The binder covers a surface of a bacterial IrrE N-terminal-like domain-containing protein where a strand-and-loop segment, several helical residues and an acidic loop bearing a tryptophan come together. It is a helical minibinder of 90 residues, and it meets this surface with helices 1, 2 and 4. Every structure here is modeled, and every verdict on binding is a prediction drawn from the modeled interface, not a measurement.

Target sequence: MKFTVKDERTESQITFFLGTSLKTCNTFAKKKLKIDNAFPDNTEDMEGLSYMFQGKAVVWIHHNNIGDSVKLYKILLHEILHCCFHFDSYWEDDEKPIKYDICVKSEANIIGFAEYFFGKTIEKIINHVKKKK

Starting design: QLEWPVNYILKRLRKETKDLMKLYKKEGNKKKYKKLEKLLKKVEETMEVGLEEALGNMDDQFEEFKKLAKGTEFDKIYDKLKKMLKAAKQ

Here is the predicted structure of the unmutated complex.
């Protein structure tokens, strides 16, 4: 199962590969997203993987984790949170942060990204399951 | 709802402004560097105000960036920021 969730408000996106081969994921990342060597071959036994570059991300979930909804959603949340922290942080200045109130605004951004991407991902999975039945 | 995407867009404008400043510093363009330094201050101040005031300031700041970015690799940032803000308001 492959799908993309985009957020036009922030020019950010995650492409999901649920239960595909890692090679399929890496080929898409290179061709469509210009991400070279996202996941080394020796990581194919991982439960899930995420790779982030600028406003784009790829999330891969091992096929062994697709059949258990609780396990699947826990891994998705974990990988999506990595993407959310990245999307918020890659626009940070490389120079020293000035104020504590910057941390409060980053928290709001991270929660906003997480609510959006996790909610939309669940929606797409539910709709896919409904179509198969 | 709207507040966090606006904060994100301002964070991006801040970063793009700093990066354009680095370009003009490397090229020795002191005039545009100084103008961007003033824009950066305005953007950072706008990140600290309430939502309605931030929205009122952002269009002028986007236009100021556009003028200073003309002819550089930053030329397309204005259109991206406007698209993002339009999407956030929907």
């Amino acid at each position: 199962m492959k799908f993309t969730v985009k957020d036009e408000r922030t020019e950010s996106q995650i492409t999901f590969f649920l239960g595909t081969s890692l090679k399929t994921c890496n080929t898409f990342a290179k061709k469509k997203l210009k991400i070279d060597n996202a996941f080394p071959d020796n990581t194919e036994d991982m439960e899930g993987l995420s790779y982030m570059f600028q406003g784009k991300a790829v999330v891969w979930i091992h096929h062994n984790n697709i059949g258990d909804s609780v396990k699947l959603y826990k891994i998705l949340l974990h990988e999506i949170l990595h993407c959310c922290f990245h999307f918020d942080s890659y626009w940070e200045d490389d120079e020293k942060p000035i104020k504590y109130d910057i941390c409060v605004k980053s928290e709001a951004n991270i929660i906003g990204f997480a609510e959006y991407f996790f909610g939309k991902t669940i929606e797409k999975i539910i709709n896919h399951v409904k179509k198969k039945k | 709802q709207l507040e966090w995407p606006v904060n994100y867009i301002l964070k991006r404008l801040r970063k793009e402004t700093k990066d354009l400043m680095k370009l003009y510093k490397k090229e020795g363009n002191k005039k545009k560097y100084k103008k961007l330094e003033k824009l950066l201050k305005k953007v950072e101040e706008t990140m600290e105000v309430g939502l309605e005031e931030a929205l009122g300031n952002m269009d002028d700041q986007f236009e100021e960036f556009k003028k200073l970015a003309k002819g550089t690799e930053f030329d397309k940032i204005y259109d991206k920021l406007k698209k993002m803000l339009k999407a956030a308001k929907q």

Residues belong to the binder unless marked as the target's. The starting design is the initial running best, and only a better variant replaces it.

Round 1 tests Lys80Phe in helix 4, where the lysine lies against target Glu11. Taken alone, this variant is predicted to bind less tightly than the running best. It cannot be placed reliably on the target, but an aromatic ring is plausibly a poorer neighbor for a carboxylate than lysine is.

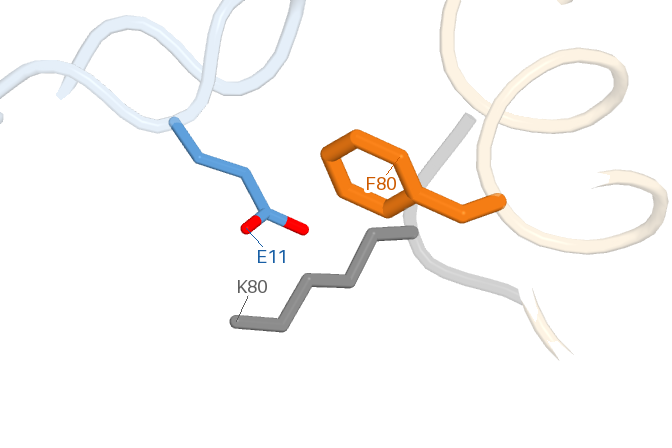
Lys80Phe beside target Glu11, with the old side chain in gray, the new one in orange and target residues in blue. The close-ups each come from a single predicted structure, whose polar contacts are dashed; the text counts only contacts that most of the models share.

Round 2 makes Met84Gln in helix 4, where the methionine rests on target Arg9, Thr10 and Glu11. The prediction is favorable, and the change is kept. Glutamine preserves these contacts and adds a hydrogen bond to the backbone of target Arg9, probably because it combines a similar reach with a polar amide tip.

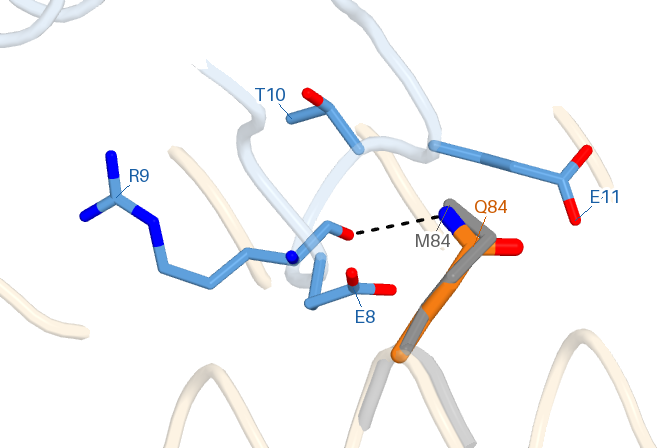
Met84Gln beside target Glu8, Arg9, Thr10 and Glu11.

Round 3 pairs Met47Gln in helix 2 with Lys67Glu in helix 3. The Met47 backbone hydrogen-bonds to target Lys105, while Lys67 has no lasting target contact. The pair seems to help in the model, and both carry forward. Their own contacts are unchanged, but Arg14 shifts its salt bridge from target Glu92 to target Asp93, Lys18 gains one with target Glu95, and Glu48 loses its bridge to target Lys105. The benefit may be indirect and cannot be assigned to either change.

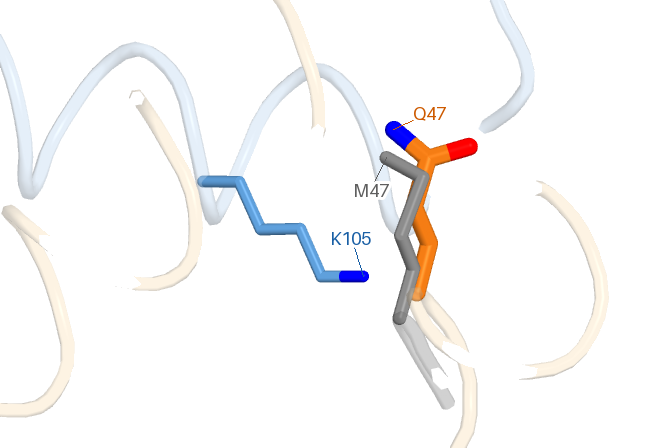
Met47Gln near target Lys105.

Round 4 introduces Leu2Asp in the N-terminal loop, where leucine has no consistent target partner. The variant is expected to bind about as tightly as the running best and is set aside. Asp2 forms a salt bridge with target Arg9 while Trp4 loses contact with that arginine, so gain and loss may cancel.

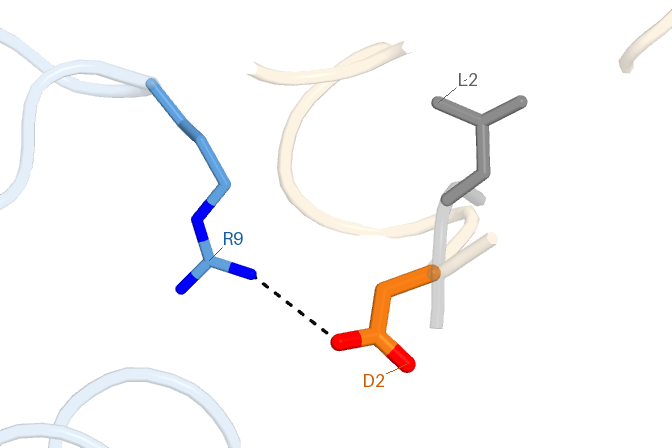
Leu2Asp near target Arg9.

Round 5 combines Arg12Asn, Gln84Pro and Ala87Val. In helix 1, Arg12 forms a salt bridge with target Glu11 and leans on target Trp91. In helix 4, Gln84 bonds to the target Arg9 backbone and Ala87 sits against target Glu8 and Arg9. The prediction is strongly unfavorable, with no dependable pose. Lost charge pairing, a helix strained by proline and crowding by valine could each contribute.

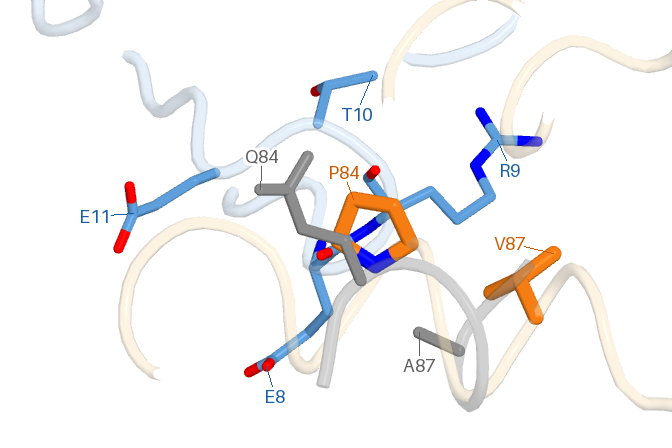
Gln84Pro and Ala87Val laid onto the earlier design's pose, beside target Glu8 through Glu11.

Round 6 joins Asn7Tyr, at a helix 1 position that grazes target Lys105, with Gln84Tyr, which replaces the amide beside target Arg9 and Thr10. These changes seem to hurt badly in the model. No clear binding arrangement emerges, though a tyrosine ring may be too bulky for the glutamine's place.

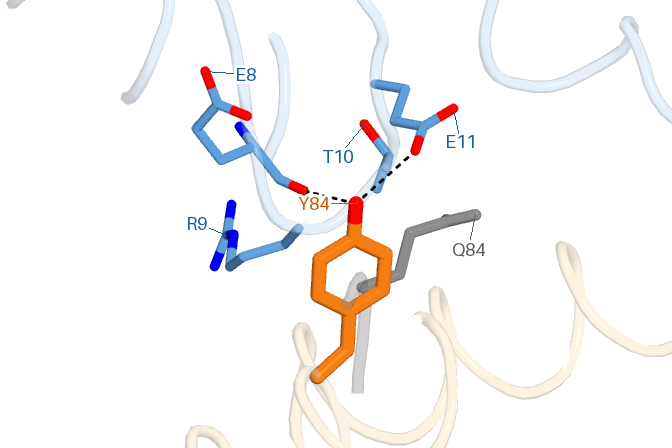
Gln84Tyr beside target Glu8 through Glu11.

Round 7 tests Asn7Glu with Glu16Phe, altering the light contact with target Lys105 and a helix 1 contact with target Trp91. The variant is predicted to bind far less tightly than the running best. With no trustworthy pose, contacts cannot explain the loss.

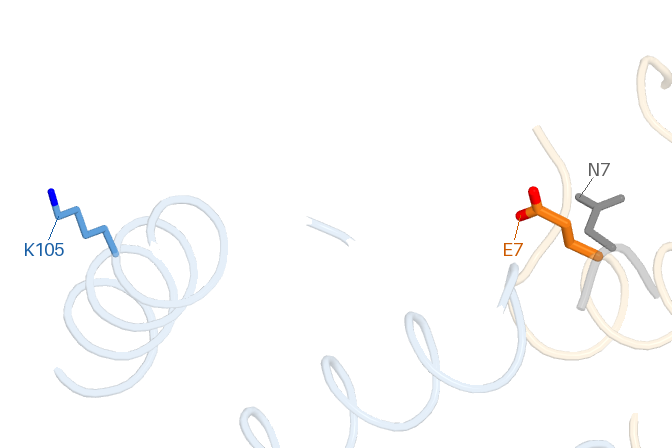
Asn7Glu near target Lys105.

Round 8 makes Gln47Met, Gly56Glu and Ala87Leu. Gln47 bonds through its backbone to target Lys105, Gly56 in helix 3 has no regular target contact, and Ala87 touches target Glu8 and Arg9. The computed effect is strongly unfavorable, and the binder's placement becomes uncertain. Leucine may overfill the space at position 87, though the other changes could share responsibility.

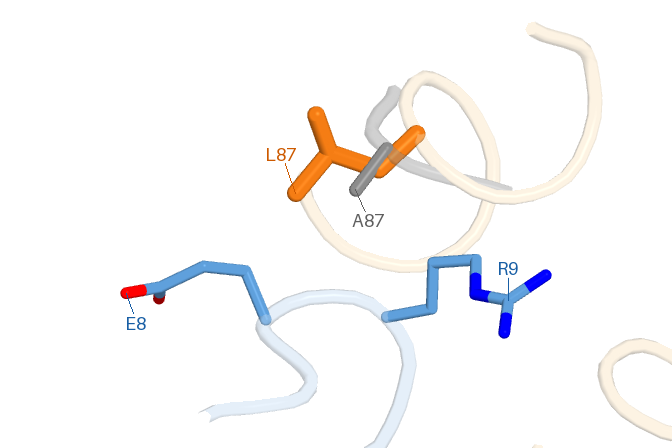
Ala87Leu beside target Glu8 and Arg9.

Round 9 changes that alanine alone, as Ala87Pro. The change seems to hurt predicted binding severely and leaves no reliable pose. Proline lacks the backbone amide hydrogen that a helix uses, so it probably distorts the end of helix 4.

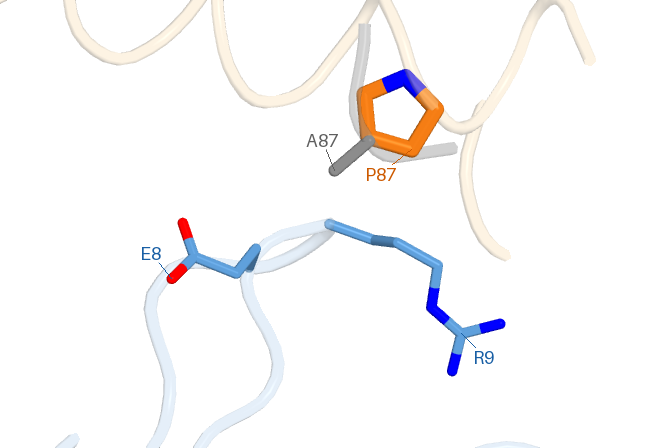
Ala87Pro laid onto the earlier design's pose, beside target Glu8 and Arg9.

Round 10 pairs Arg12Tyr with Gln84Asp, replacing the partners of target Glu11 and the target Arg9 backbone. Much weaker binding is predicted, without a well-defined complex. Removing a positive charge and adding a negative one near target Glu11 plausibly turns attraction into repulsion.

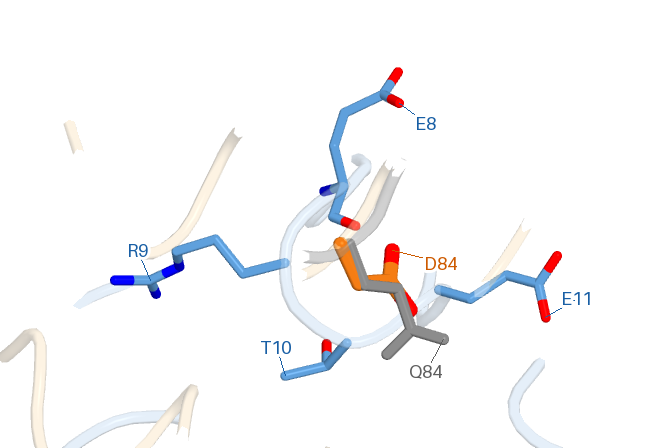
Gln84Asp laid onto the earlier design's pose, beside target Glu8 through Glu11.

Round 11 makes Lys11His and Arg12Leu. Both original residues touch target Trp91, with Lys11 forming salt bridges to target Asp88 and Glu92, and Arg12 to target Glu11. The prediction is strongly unfavorable and the pose unresolved. Shorter, largely uncharged side chains probably cannot satisfy these carboxylates.

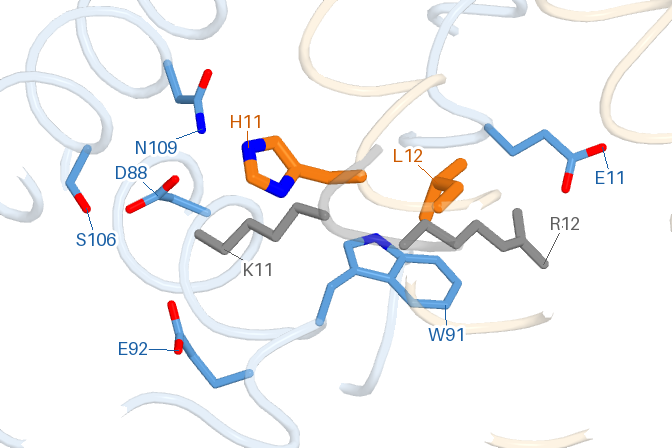
Lys11His and Arg12Leu among target Glu11, Asp88, Trp91 and Glu92.

Round 12 tests Gln1Val and Lys18Leu. Gln1 brushes target Arg9, while Lys18 in helix 1 forms salt bridges with target Asp93 and Glu95. The pair seems to help in the model and enters the running best. Val1 has no lasting contact, and Leu18 rests on target Asp93 and Lys96. Lys11 and Arg14 now reach target Ile98, and Arg14 exchanges its bridge to target Asp93 for a hydrogen bond to the target Lys96 backbone. A closer fit along this loop may outweigh the lost salt bridges and a lost contact between Trp4 and target Arg9, though neither change is isolated.

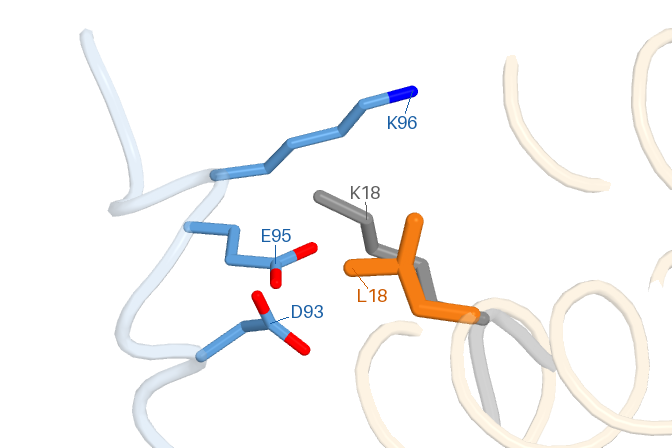
Lys18Leu beside target Asp93, Glu95 and Lys96.

Round 13 combines Ile9Val in helix 1, which grazes target Arg9, with Glu48Arg in helix 2, where glutamate lies against target Tyr100. The variant is expected to bind far less tightly. Val9 keeps its light contact, while Arg48 pairs with target Asp101 but approaches the positive target Lys99. That repulsion may contribute, as may contacts lost by Lys15, Glu16 and Lys80, despite new hydrogen bonds from Lys11 and Gln84.

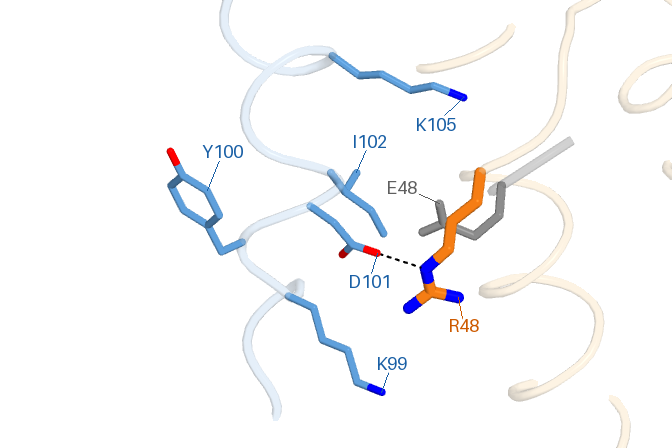
Glu48Arg near target Lys99, Tyr100 and Asp101.

Round 14 returns to Leu2Asp, with the leucine now lightly touching target Arg9. The prediction shows essentially no effect, and the running best stands. The salt bridge forms again, but an ion pair on a flexible terminus may be worth little.

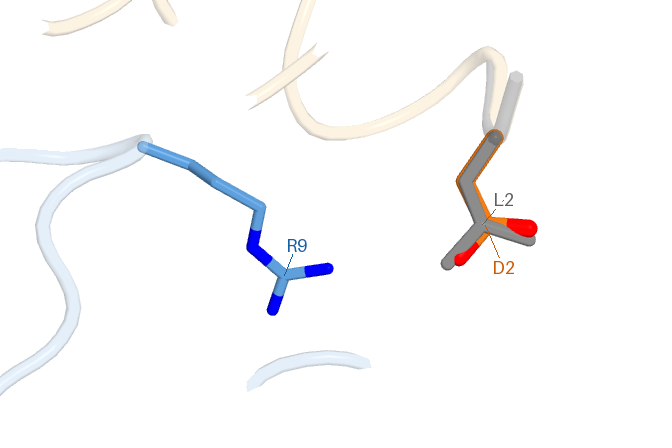
Leu2Asp beside target Arg9.

Round 15 combines Leu2Asp with Gln61Leu and Lys80Arg. Leu2 grazes target Arg9, Gln61 in helix 3 has no steady partner on the target, and Lys80 forms a salt bridge with target Glu11. The set seems to help predicted binding, and all three are kept. Asp2 pairs with target Arg9, Arg80 retains the bridge, and Leu61 gains no contact. Since Leu2Asp alone is neutral, the gain probably needs at least one other change, but the contacts do not show which.

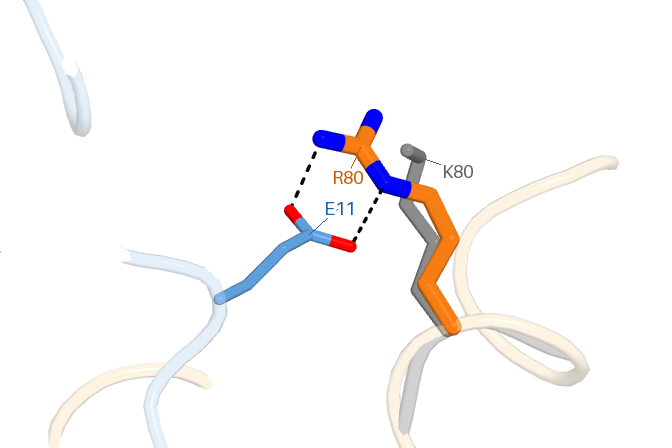
Lys80Arg beside target Glu11.

Round 16 makes Glu48His, replacing the glutamate against target Tyr100. Taken alone, this variant is predicted to bind about as tightly as the running best, and it is not retained. Histidine hydrogen-bonds to target Asp101 and touches target Ile102, apparently an even exchange.

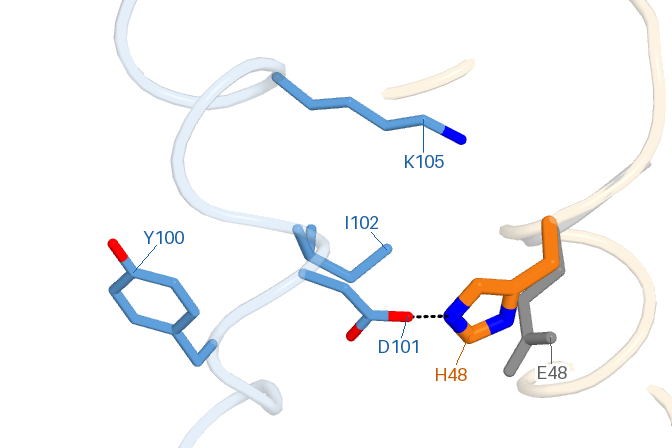
Glu48His near target Tyr100, Asp101 and Ile102.

Round 17 isolates Glu16Phe, where glutamate rests on target Trp91. The computed effect is unfavorable. Phenylalanine still touches the tryptophan and Arg12 gains packing against target Glu11, but Lys22 loses its salt bridge to target Glu95. The ring may disturb the fit along the acidic loop.

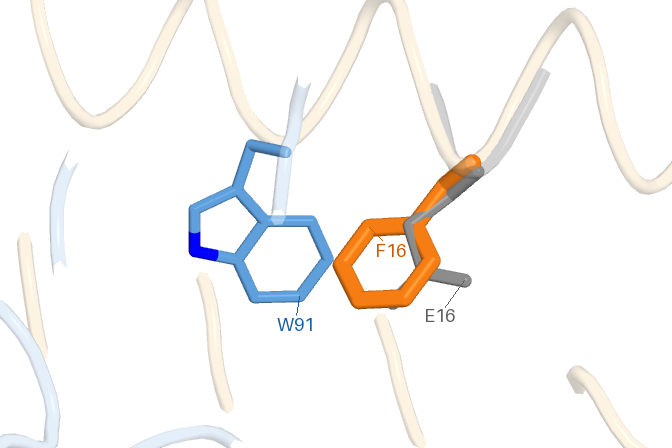
Glu16Phe beside target Trp91.

Round 18 pairs Arg12Leu with Arg80Phe, replacing arginines that both bridge to target Glu11. The changes seem to hurt greatly in the model, which offers no credible pose. Nonpolar replacements would leave that carboxylate without its charged partners, consistent with earlier losses at both positions.

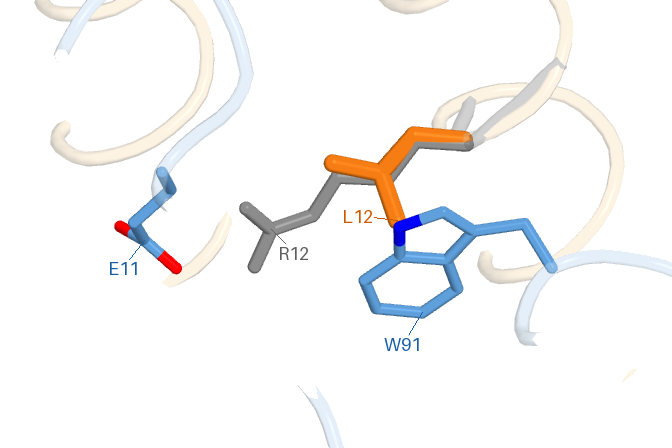
Arg12Leu laid onto the earlier design's pose, beside target Glu11 and Trp91.

Round 19 makes Lys11Arg, Lys22Arg and Ala88Glu. Lys11 bridges to target Asp88 and Glu92, Lys22 bridges to target Asp93 and Glu95, and Ala88 touches target Arg9. The variant is predicted to bind far less tightly and has no settled placement. Arginine preserves charge, so its broader tip or the larger, acidic residue at position 88 may be responsible.

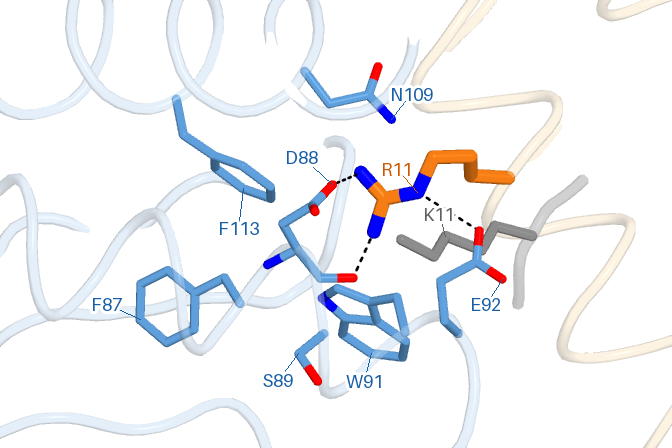
Lys11Arg among target Phe87, Asp88, Trp91 and Glu92.

The overall best is the round 15 design, predicted to bind far better than the start and with a confidently modeled interface. It carries Gln1Val, Leu2Asp, Lys18Leu, Met47Gln, Gln61Leu, Lys67Glu, Lys80Arg and Met84Gln.

Final design: VDEWPVNYILKRLRKETLDLMKLYKKEGNKKKYKKLEKLLKKVEETQEVGLEEALGNMDDLFEEFKELAKGTEFDKIYDRLKKQLKAAKQ

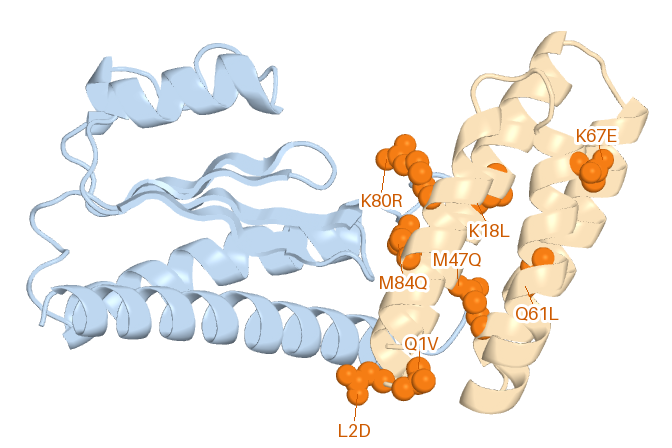
The final complex, with the target in pale blue, the binder in pale orange and side chains that differ from the start as orange spheres.

The predictions favor a binder whose helix 1 surrounds aromatic contacts with positive charges. Trp4 and Tyr8, never varied here, lie against target Thr10 and Phe113, while Lys11 meets target Asp88 and Glu92. Target Glu11 is best served by Arg12 and a basic residue at position 80. The clearest single gain is glutamine at position 84, whose amide reaches the target backbone. Leu18 and Gln47 are favored within combinations.

The predictions disfavor proline in helix 4 and phenylalanine at positions 16 and 80. On the less direct evidence of combined changes, they also favor keeping Lys11 and Arg12, leaving positions 87 and 88 small, and avoiding arginine at position 48.